Shaping a minibinder for the thioesterase PaaI

The target is PaaI, a bacterial acyl-coenzyme A thioesterase.

Target sequence: MSHNAWRNARAMYENDACAQAYGIDIIEMDEGVAVLTMTVTPQMLNGHKSCHGGQLFTLADTAFAYACNSQGLAAVASGCTIDFVRPAFAQDKLTATAQVRHQGKQTGVYDIEIVNQEHKTVALFRGKSHRIGGTITGEA

The site spans the target's N-terminal Met1, a helix bearing His3, Trp6, Arg10 and Tyr13, and strands bearing Asp25, Ile27, Glu28, Asp30 and Lys93. The binder has 63 residues and meets this surface mainly with its second and third helices.

Starting binder: SEFEKELEKYKELMEEILKKYGPSPKGRKLFRAVITDFLDKYPGPSERSALREVLFDVMDKFQ

The two are predicted to dock like this:
């Protein structure tokens, strides 16, 4: 875990209405690493009573965002893919683990895995980041 | 309050883990376990927000 990674996560989370609304909590931060949790609520369910793929995407994308901004240089998503492996249900406690695979000067590649409380894979996500210049705190 | 006393116990535990193990793999594992234990016991929005502020404050001071 890194002091700077947690500081950058704090700066992001304070203004992250999406993460707050979904009840997404940060449980680990390091350089190029973020581990986030979310409990599946009834409002996240589709008509088949499983967690919407869009909600799983949001969790994975949030973990990706915290990981790729963890070193303080402002970055955005330039592309991603997601594979839905296993359904999730109401009250499932999901853990998204984001890990850098490669970080160049401008472009990074990150893998995100969502597991449930039984440690079974729910989704796999790969994100490509693009550094847009500047820092996440606005410091020059 | 009883919640504030409980939260202080978690804060002290987080600080002890960082002091003894720092950023080591064991320290990371134990630190995450403390956070997870709290979130399992106190899932309410205000309780989660309180832990989050303590956690951020602890990590701001960690070197």
């Amino acid at each position: 875990m890194s002091h700077n990674a947690w500081r950058n996560a704090r700066a992001m989370y304070e203004n992250d209405a999406c993460a707050q609304a979904y009840g997404i909590d940060i449980i680990e931060m390091d350089e190029g690493v973020a581990v986030l949790t979310m409990t599946v609520t009834p409002q996240m369910l589709n008509g088949h009573k499983s967690c919407h793929g869009g909600q799983l995407f949001t969790l994975a994308d949030t973990a990706f965002a915290y990981a790729c901004n963890s070193q303080g240089l402002a970055a955005v998503a330039s592309g991603c893919t997601i594979d839905f492996v296993r359904p999730a249900f109401a009250q499932d406690k999901l853990t998204a683990t984001a890990q850098v695979r490669h970080q160049g000067k401008q472009t990074g590649v990150y893998d995100i895995e969502i597991v449930n409380q039984e440690h079974k894979t729910v989704a796999l996500f790969r994100g490509k980041s693009h550094r847009i210049g500047g820092t996440i705190t606005g410091e020059a | 309050s009883e919640f504030e006393k409980e939260l202080e116990k978690y804060k002290e535990l987080m600080e002890e883990i960082l002091k003894k193990y720092g950023p080591s793999p064991k320290g990371r594992k134990l630190f995450r376990a403390v956070i997870t234990d709290f979130l399992d016991k106190y899932p309410g929005p205000s309780e989660r927000s309180a832990l989050r502020e303590v956690l951020f404050d602890v990590m701001d001071k960690f070197q």

None of these binders has been made or tested, so all structures and binding effects are predictions. Each mutant is built from and compared with the reference, the best design so far, and its mutations carry forward only if it becomes the new reference.

Is any binding penalty predicted from F56D/F62L?

Prediction: None, and no real bonus either, so the reference stays. In helix 3, binder Phe56 lies against target Trp6, Arg10 and Tyr13. Aspartate instead hydrogen-bonds to Trp6 and pairs with Arg10, which loses its salt bridges to binder Glu53, Asp57 and Asp60. These gains and losses may cancel. Binder loop position 62 only grazes the target with either side chain.

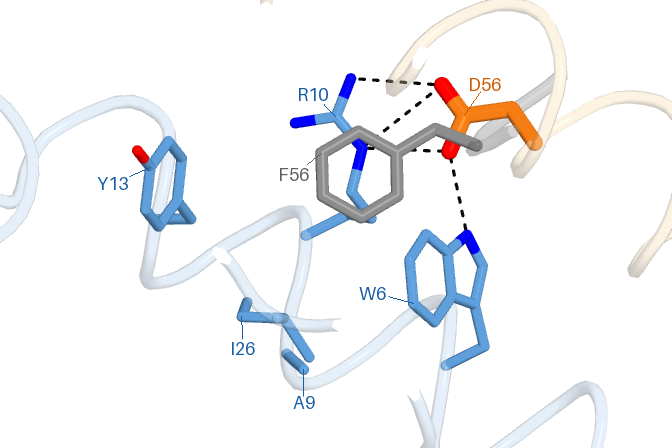
F56D beside target Trp6, Arg10 and Tyr13, with the old side chain gray, the new one orange and target residues blue. These views use one predicted model apiece and draw its polar contacts as dashes; only those that persist from model to model count as bonds in the text.

With P23S/L55I, is the binder expected to become less sticky toward the target?

Prediction: No, it becomes stickier, and this mutant is the new reference. Binder Ile55 in helix 3 rests on target Trp6 as leucine did, and loop residue Ser23, like proline, only brushes target Met1. Binder Arg32 gains packing against target Glu28, but the contacts do not reveal which mutation helps.

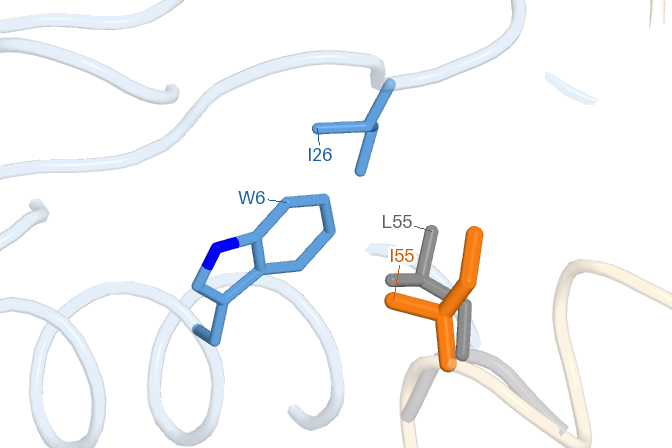
L55I beside target Trp6 and Ile26.

Does R28Y/L39P lose or gain predicted affinity relative to the reference?

Prediction: It loses a great deal. In helix 2, binder Arg28 gives up its salt bridge to target Asp30 for tyrosine packing on target Met1 and Glu28. Binder Pro39 loses leucine's contact with target Asp25. Proline lacks the backbone NH used in helical hydrogen bonds, so it may also disturb the helix.

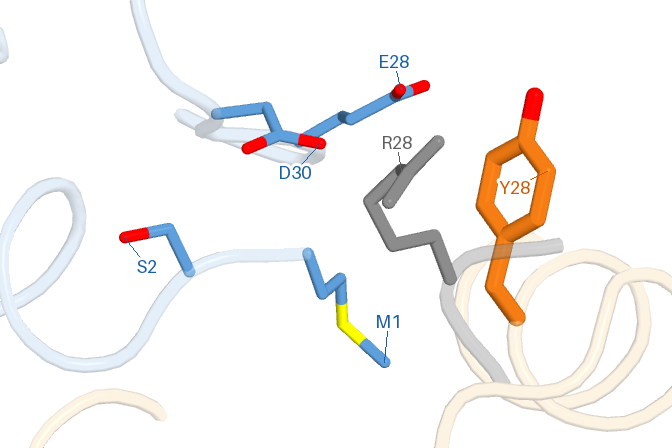
R28Y beside target Met1, Glu28 and Asp30.

Any computed binding penalty from F56D/F62Y?

Prediction: Yes, a large one. Binder Asp56 still touches target Arg10 but loses the ring's packing on Trp6, Ala9 and Tyr13. This time it forms no salt bridge and sits near the target's negatively charged Glu14, which may explain why it fares worse than before. Binder Arg52 also loses its hydrogen bond to target Tyr13, and binder Glu53 and Asp57 their bridges to Arg10. A backbone hydrogen bond between binder Tyr62 and target His3 does not make up the difference.

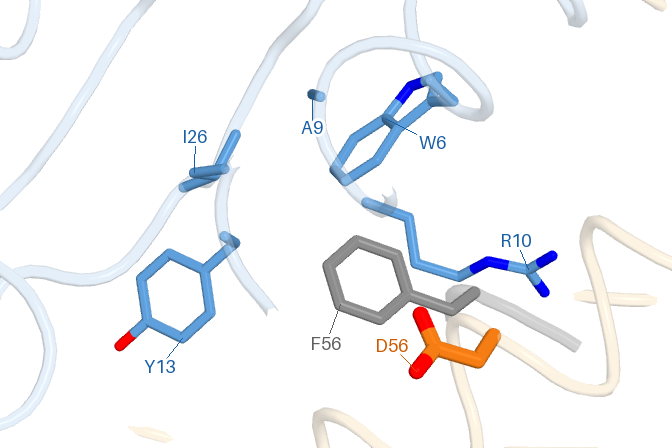
F56D beside target Trp6, Ala9, Arg10 and Tyr13.

With D57L/D60Q, does the modelled binder become less sticky?

Prediction: Yes, less sticky. Both aspartates, in binder helix 3, form salt bridges with target Arg10. Leucine makes no lasting contact and glutamine scarcely reaches that arginine. Lost charge pairing may contribute, though F56D/F62L tolerates it, perhaps because its Asp56 supplies a substitute bridge.

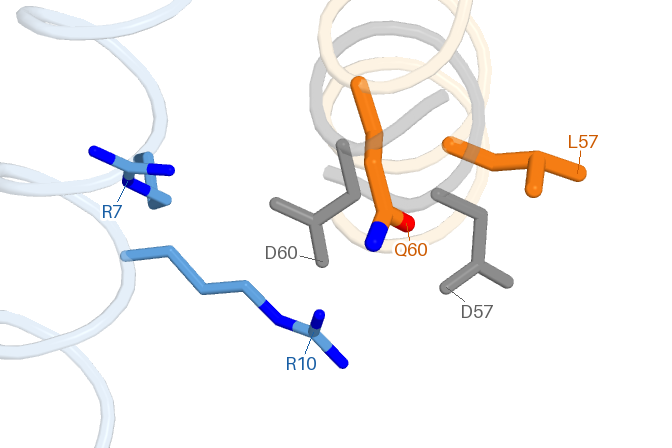
D57L/D60Q beside target Arg7 and Arg10.

Is R28K/L39D expected to lose or gain affinity against the reference?

Prediction: It loses affinity. Binder Lys28 keeps the bridge to target Asp30 and touches Met1, while binder Asp39 trades packing on target Asp25 for a bridge to Lys93. Binder Arg32 also stops packing against target Glu28. An added salt bridge apparently need not repay lost packing.

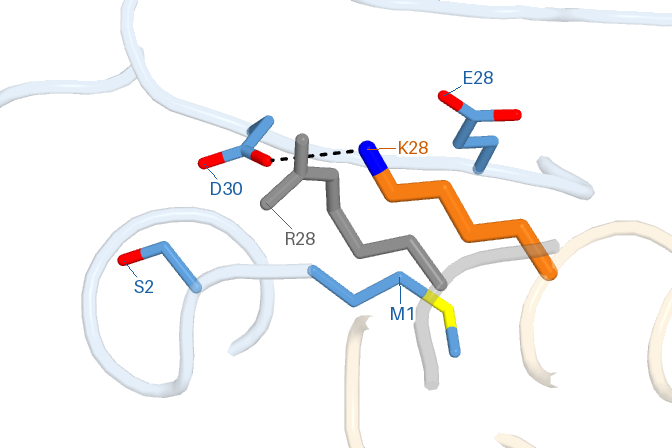
R28K beside target Met1, Glu28 and Asp30.

Any predicted binding penalty from I35L/R52Y?

Prediction: Yes, a heavy one. Binder Leu35 in helix 2 preserves contact with target Trp6 and Ile27. In helix 3, Tyr52 lies against target Trp6 and Tyr13 and bonds to the Ile26 backbone, but forfeits arginine's salt bridge to Asp25 and hydrogen bond to Tyr13. Binder Phe56 also slips off both target rings. These losses are plausible causes, although neither mutation is tried alone.

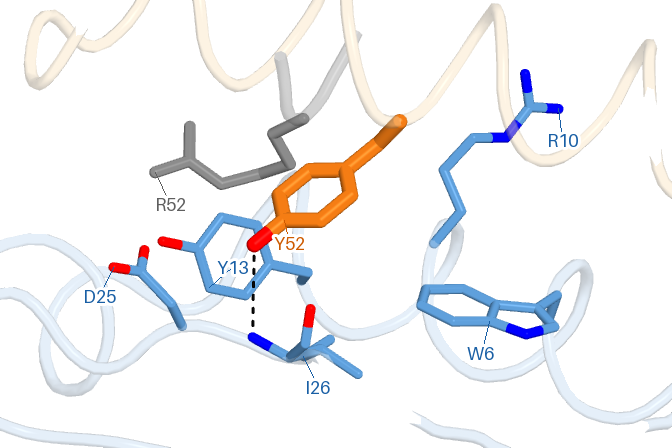
R52Y beside target Trp6, Tyr13, Asp25 and Ile26.

Is R32T/F62Y predicted to make the binder less sticky?

Prediction: No, about equally sticky, and the reference stands. Binder Arg32 in helix 2 stretches over target Ile27, Glu28 and Val35, pairing with the glutamate. Threonine keeps only Ile27 but adds a hydrogen bond to its backbone, which may compensate. Binder position 62 remains at the fringe of target His3.

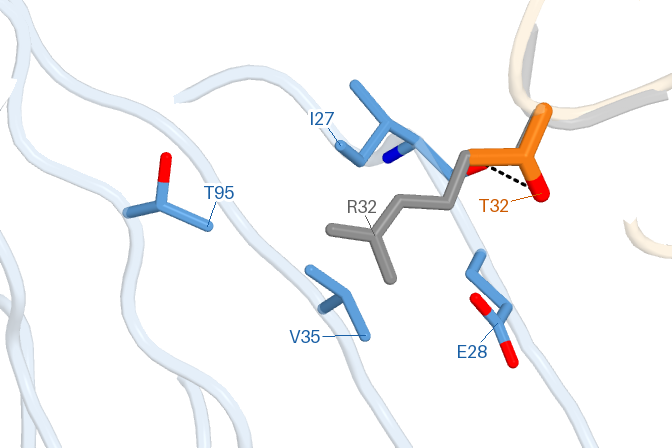
R32T beside target Ile27, Glu28 and Val35.

Does computed affinity fall or rise with I35Q/D57N?

Prediction: It falls. Binder Ile35 spans target Trp6 and Ile27, whereas glutamine keeps Ile27, bonds to its backbone and loses Trp6. Binder Asn57 reduces a salt bridge with target Arg10 to a hydrogen bond, and binder Arg32 and Asp60 lose their bridges too. Poorer nonpolar packing and poorer charge pairing could both contribute.

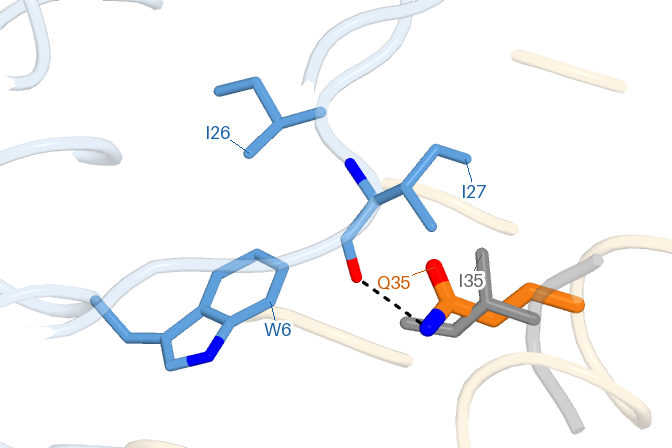
I35Q beside target Trp6 and Ile27.

Should we expect a binding penalty from G27A/F56W?

Prediction: None; it's a bonus, and this mutant becomes the reference. Binder Trp56 offers a broader ring to target Trp6, Arg10 and Tyr13. Binder Ala27 only skims target Met1, but may steady helix 2 better than glycine, and binder Ser23 gains a backbone-to-backbone hydrogen bond with Met1. Binder Glu53 and Asp57 lose their bridges to Arg10, suggesting that those are dispensable.

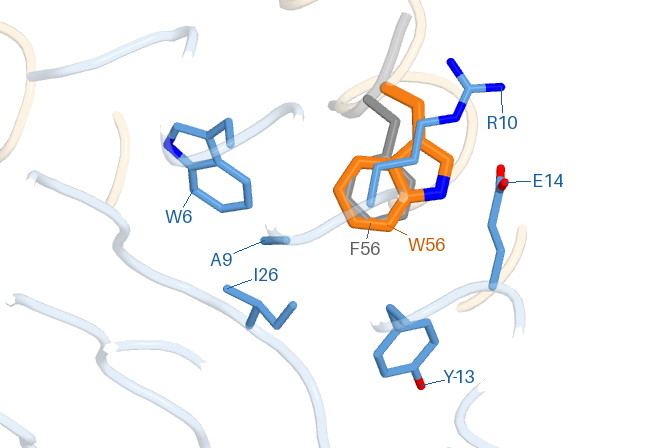
F56W beside target Trp6, Arg10 and Tyr13.

With R28A/D40E, is the binder expected to be less sticky?

Prediction: No, about as sticky as the reference, which stays. Binder Ala28 retains contact with target Met1 but drops the bridges to Glu28 and Asp30. Further along helix 2, Glu40 loses aspartate's bridge to target Lys93. These pairs seem to add little, perhaps because water competes for the charges.

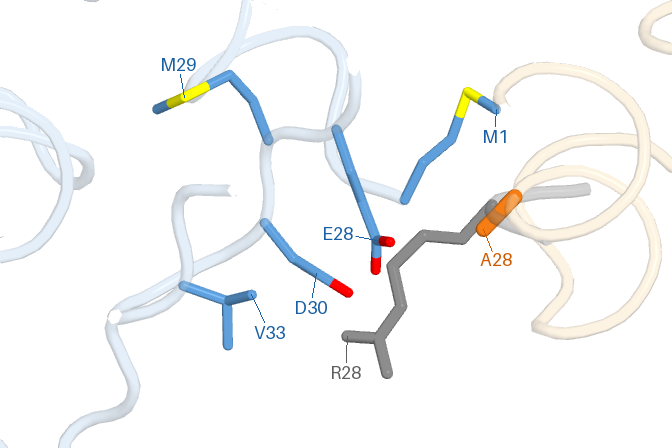
R28A beside target Met1, Glu28 and Asp30.

Does R32Y/W56V lose or gain modelled affinity?

Prediction: It loses sharply. No reliable bound arrangement emerges, so the new contacts cannot be read. Valine is probably too small to replace binder Trp56 across target Trp6, Arg10 and Tyr13, while tyrosine cannot reproduce binder Arg32's charge pairing with target Glu28. The earlier tolerance of Thr32 points toward position 56, though a bulky tyrosine could do its own harm.

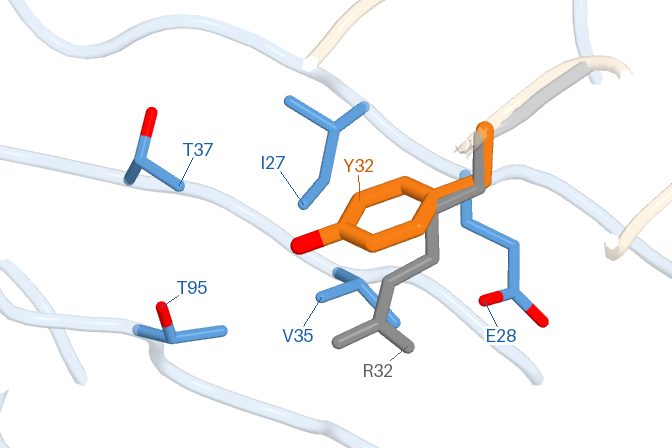
R32Y, laid onto the earlier design's pose, beside target Ile27, Glu28 and Val35.

Any predicted binding cost from R28Q/R52I?

Prediction: Yes, a large cost. Binder Gln28 replaces its salt bridges with hydrogen bonds to target Glu28 and the Met1 backbone. Binder Ile52 still touches target Tyr13, but can neither hydrogen-bond to it nor pair with Asp25. Since an earlier mutant tolerates alanine at 28, position 52 is the likelier cause.

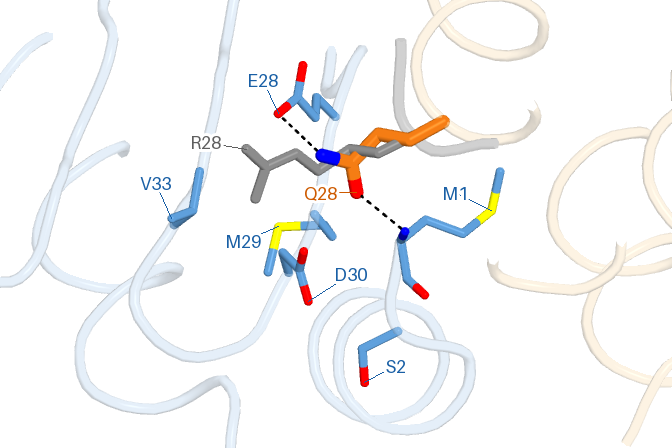
R28Q beside target Met1, Glu28 and Asp30.

Does A27L/I35M leave the modelled binder less sticky?

Prediction: Yes, far less sticky. Binder Leu27 presses against target Met1, whose backbone bond to binder Ser23 disappears. Binder Met35 holds target Ile27 but loses Trp6, as glutamine did, and binder Leu39 comes off target Asp25. Both new side chains are nonpolar, so shape seems to matter as well as greasiness.

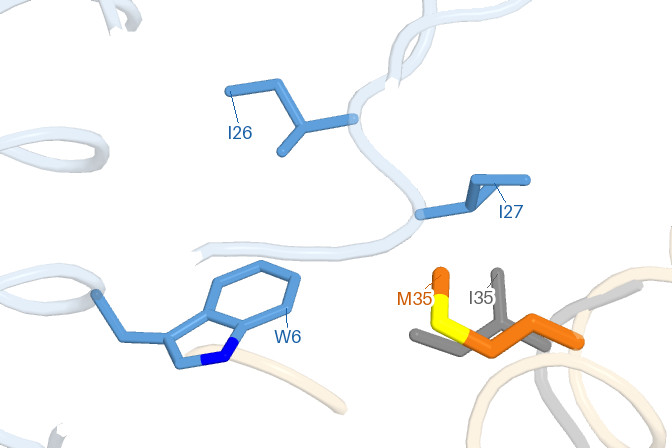
I35M beside target Trp6 and Ile27.

Is affinity predicted to be lost or gained with W56N/M59L?

Prediction: Much is lost. Binder Asn56 touches only target Arg10, leaving Trp6 and Tyr13, and binder Arg52 loses its hydrogen bond to Tyr13. In helix 3, Leu59 keeps methionine's contacts with target His3 and Trp6 but not Met1. The missing aromatic surface at 56 is a likely contributor.

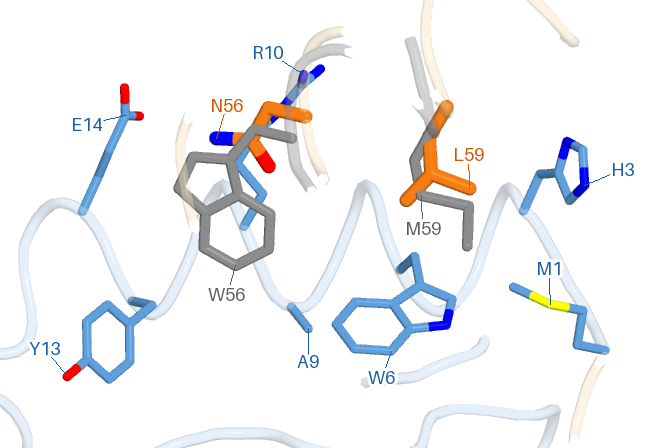
W56N/M59L beside target Met1, His3, Trp6, Arg10 and Tyr13.

Any computed binding penalty from L18Y/R52F?

Prediction: Yes, a severe one. Binder Tyr18 in helix 1 gains packing on target Met1 and His3 and a hydrogen bond to the latter. Binder Phe52 covers target Tyr13, Asp25 and Ile26 without arginine's polar bonds. Binder Trp56 also parts from Tyr13, and binder Phe31 from target Trp6. Again, packing at 52 appears a poor substitute for arginine.

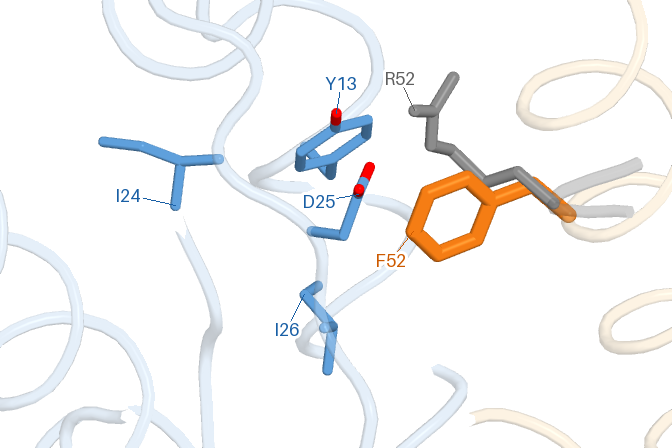
R52F beside target Tyr13, Asp25 and Ile26.

With G22N/T36V, is the binder predicted to become less sticky?

Prediction: No, about equally sticky, so the reference is unchanged. Before and after, binder loop position 22 hardly meets target Met1, and position 36 in helix 2 only grazes target Ile27. Neither seems to bear much load.

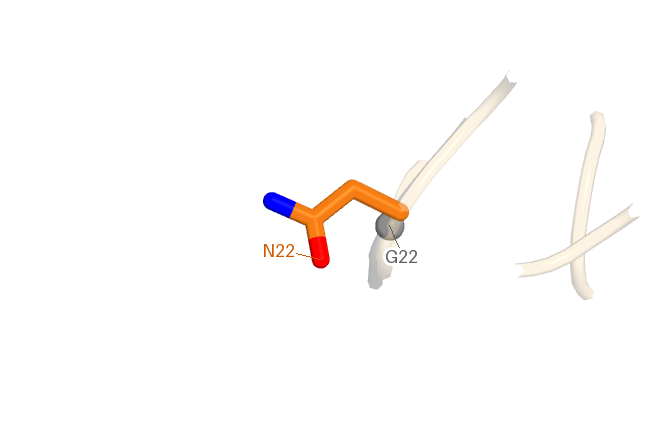
G22N, with no target residue close enough to be drawn.

Does P25N/M59I lose or gain predicted affinity relative to the reference?

Prediction: It gains affinity and becomes the reference. Binder Ile59 keeps target His3 and Trp6 while releasing Met1. Early in helix 2, binder Asn25 now brushes Met1 and Ala27 settles against it. Either a better fit at 59 or a small adjustment of helix 2 could be responsible.

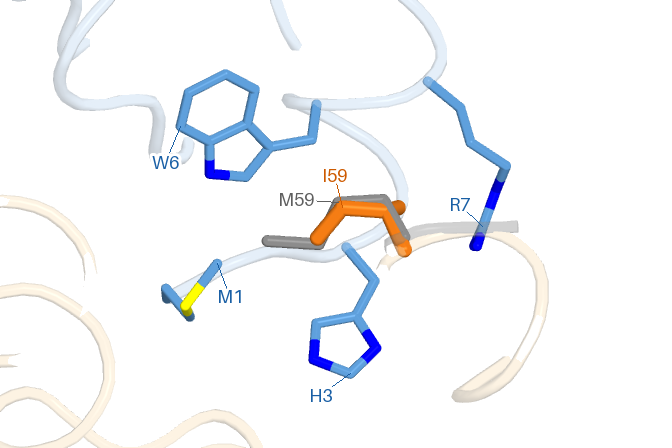
M59I beside target Met1, His3 and Trp6.

Any expected binding penalty from I59D/Q63D?

Prediction: Yes, a penalty. Binder Asp59 still contacts target His3 and Trp6, and both it and the binder's terminal Asp63 add hydrogen bonds to His3, which Gln63 scarcely reached. Stripping water from a charge beside Trp6 may cost more than those bonds return.

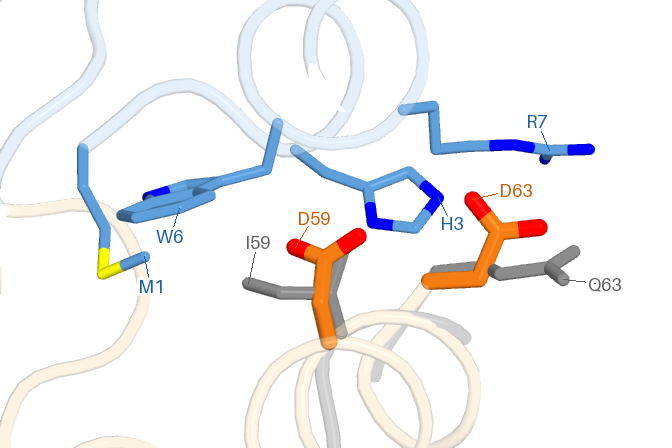
I59D/Q63D beside target His3, Trp6 and Arg7.

The best design overall carries P23S/P25N/G27A/L55I/F56W/M59I. It is predicted to bind far better than the start, with a confidently modelled interface.

Final binder: SEFEKELEKYKELMEEILKKYGSSNKARKLFRAVITDFLDKYPGPSERSALREVIWDVIDKFQ

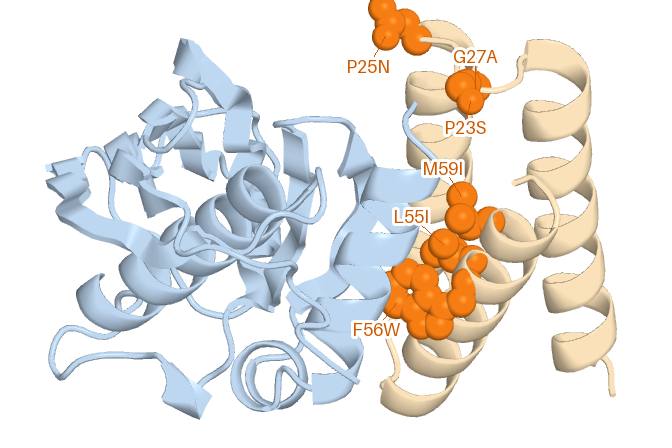
The final complex, with the target pale blue, the binder pale orange and side chains that differ from the start as orange spheres.

The predictions favor a binder that covers the target's Trp6 and Tyr13. That calls for a large aromatic at binder position 56, tryptophan in the best design, and arginine at 52 to link target Tyr13 and Asp25. Binder Phe31 and isoleucines at 35, 55 and 59 complete the nonpolar surroundings of Trp6, with Ile35 also reaching target Ile27. Around target Met1, the favored design has the small binder residues Ser23 and Ala27 and makes backbone hydrogen bonds. Because mutations come in pairs, these individual roles are inferences.

The predictions also favor keeping binder Leu39 and an acidic partner for target Arg10, such as binder Asp60, while the salt bridges from binder positions 28, 32, 40, 53 and 57 appear more negotiable. They argue against replacing binder Arg52 or Ile35, putting a charge at 59 or proline at 39, and, in most mutants, shrinking position 56.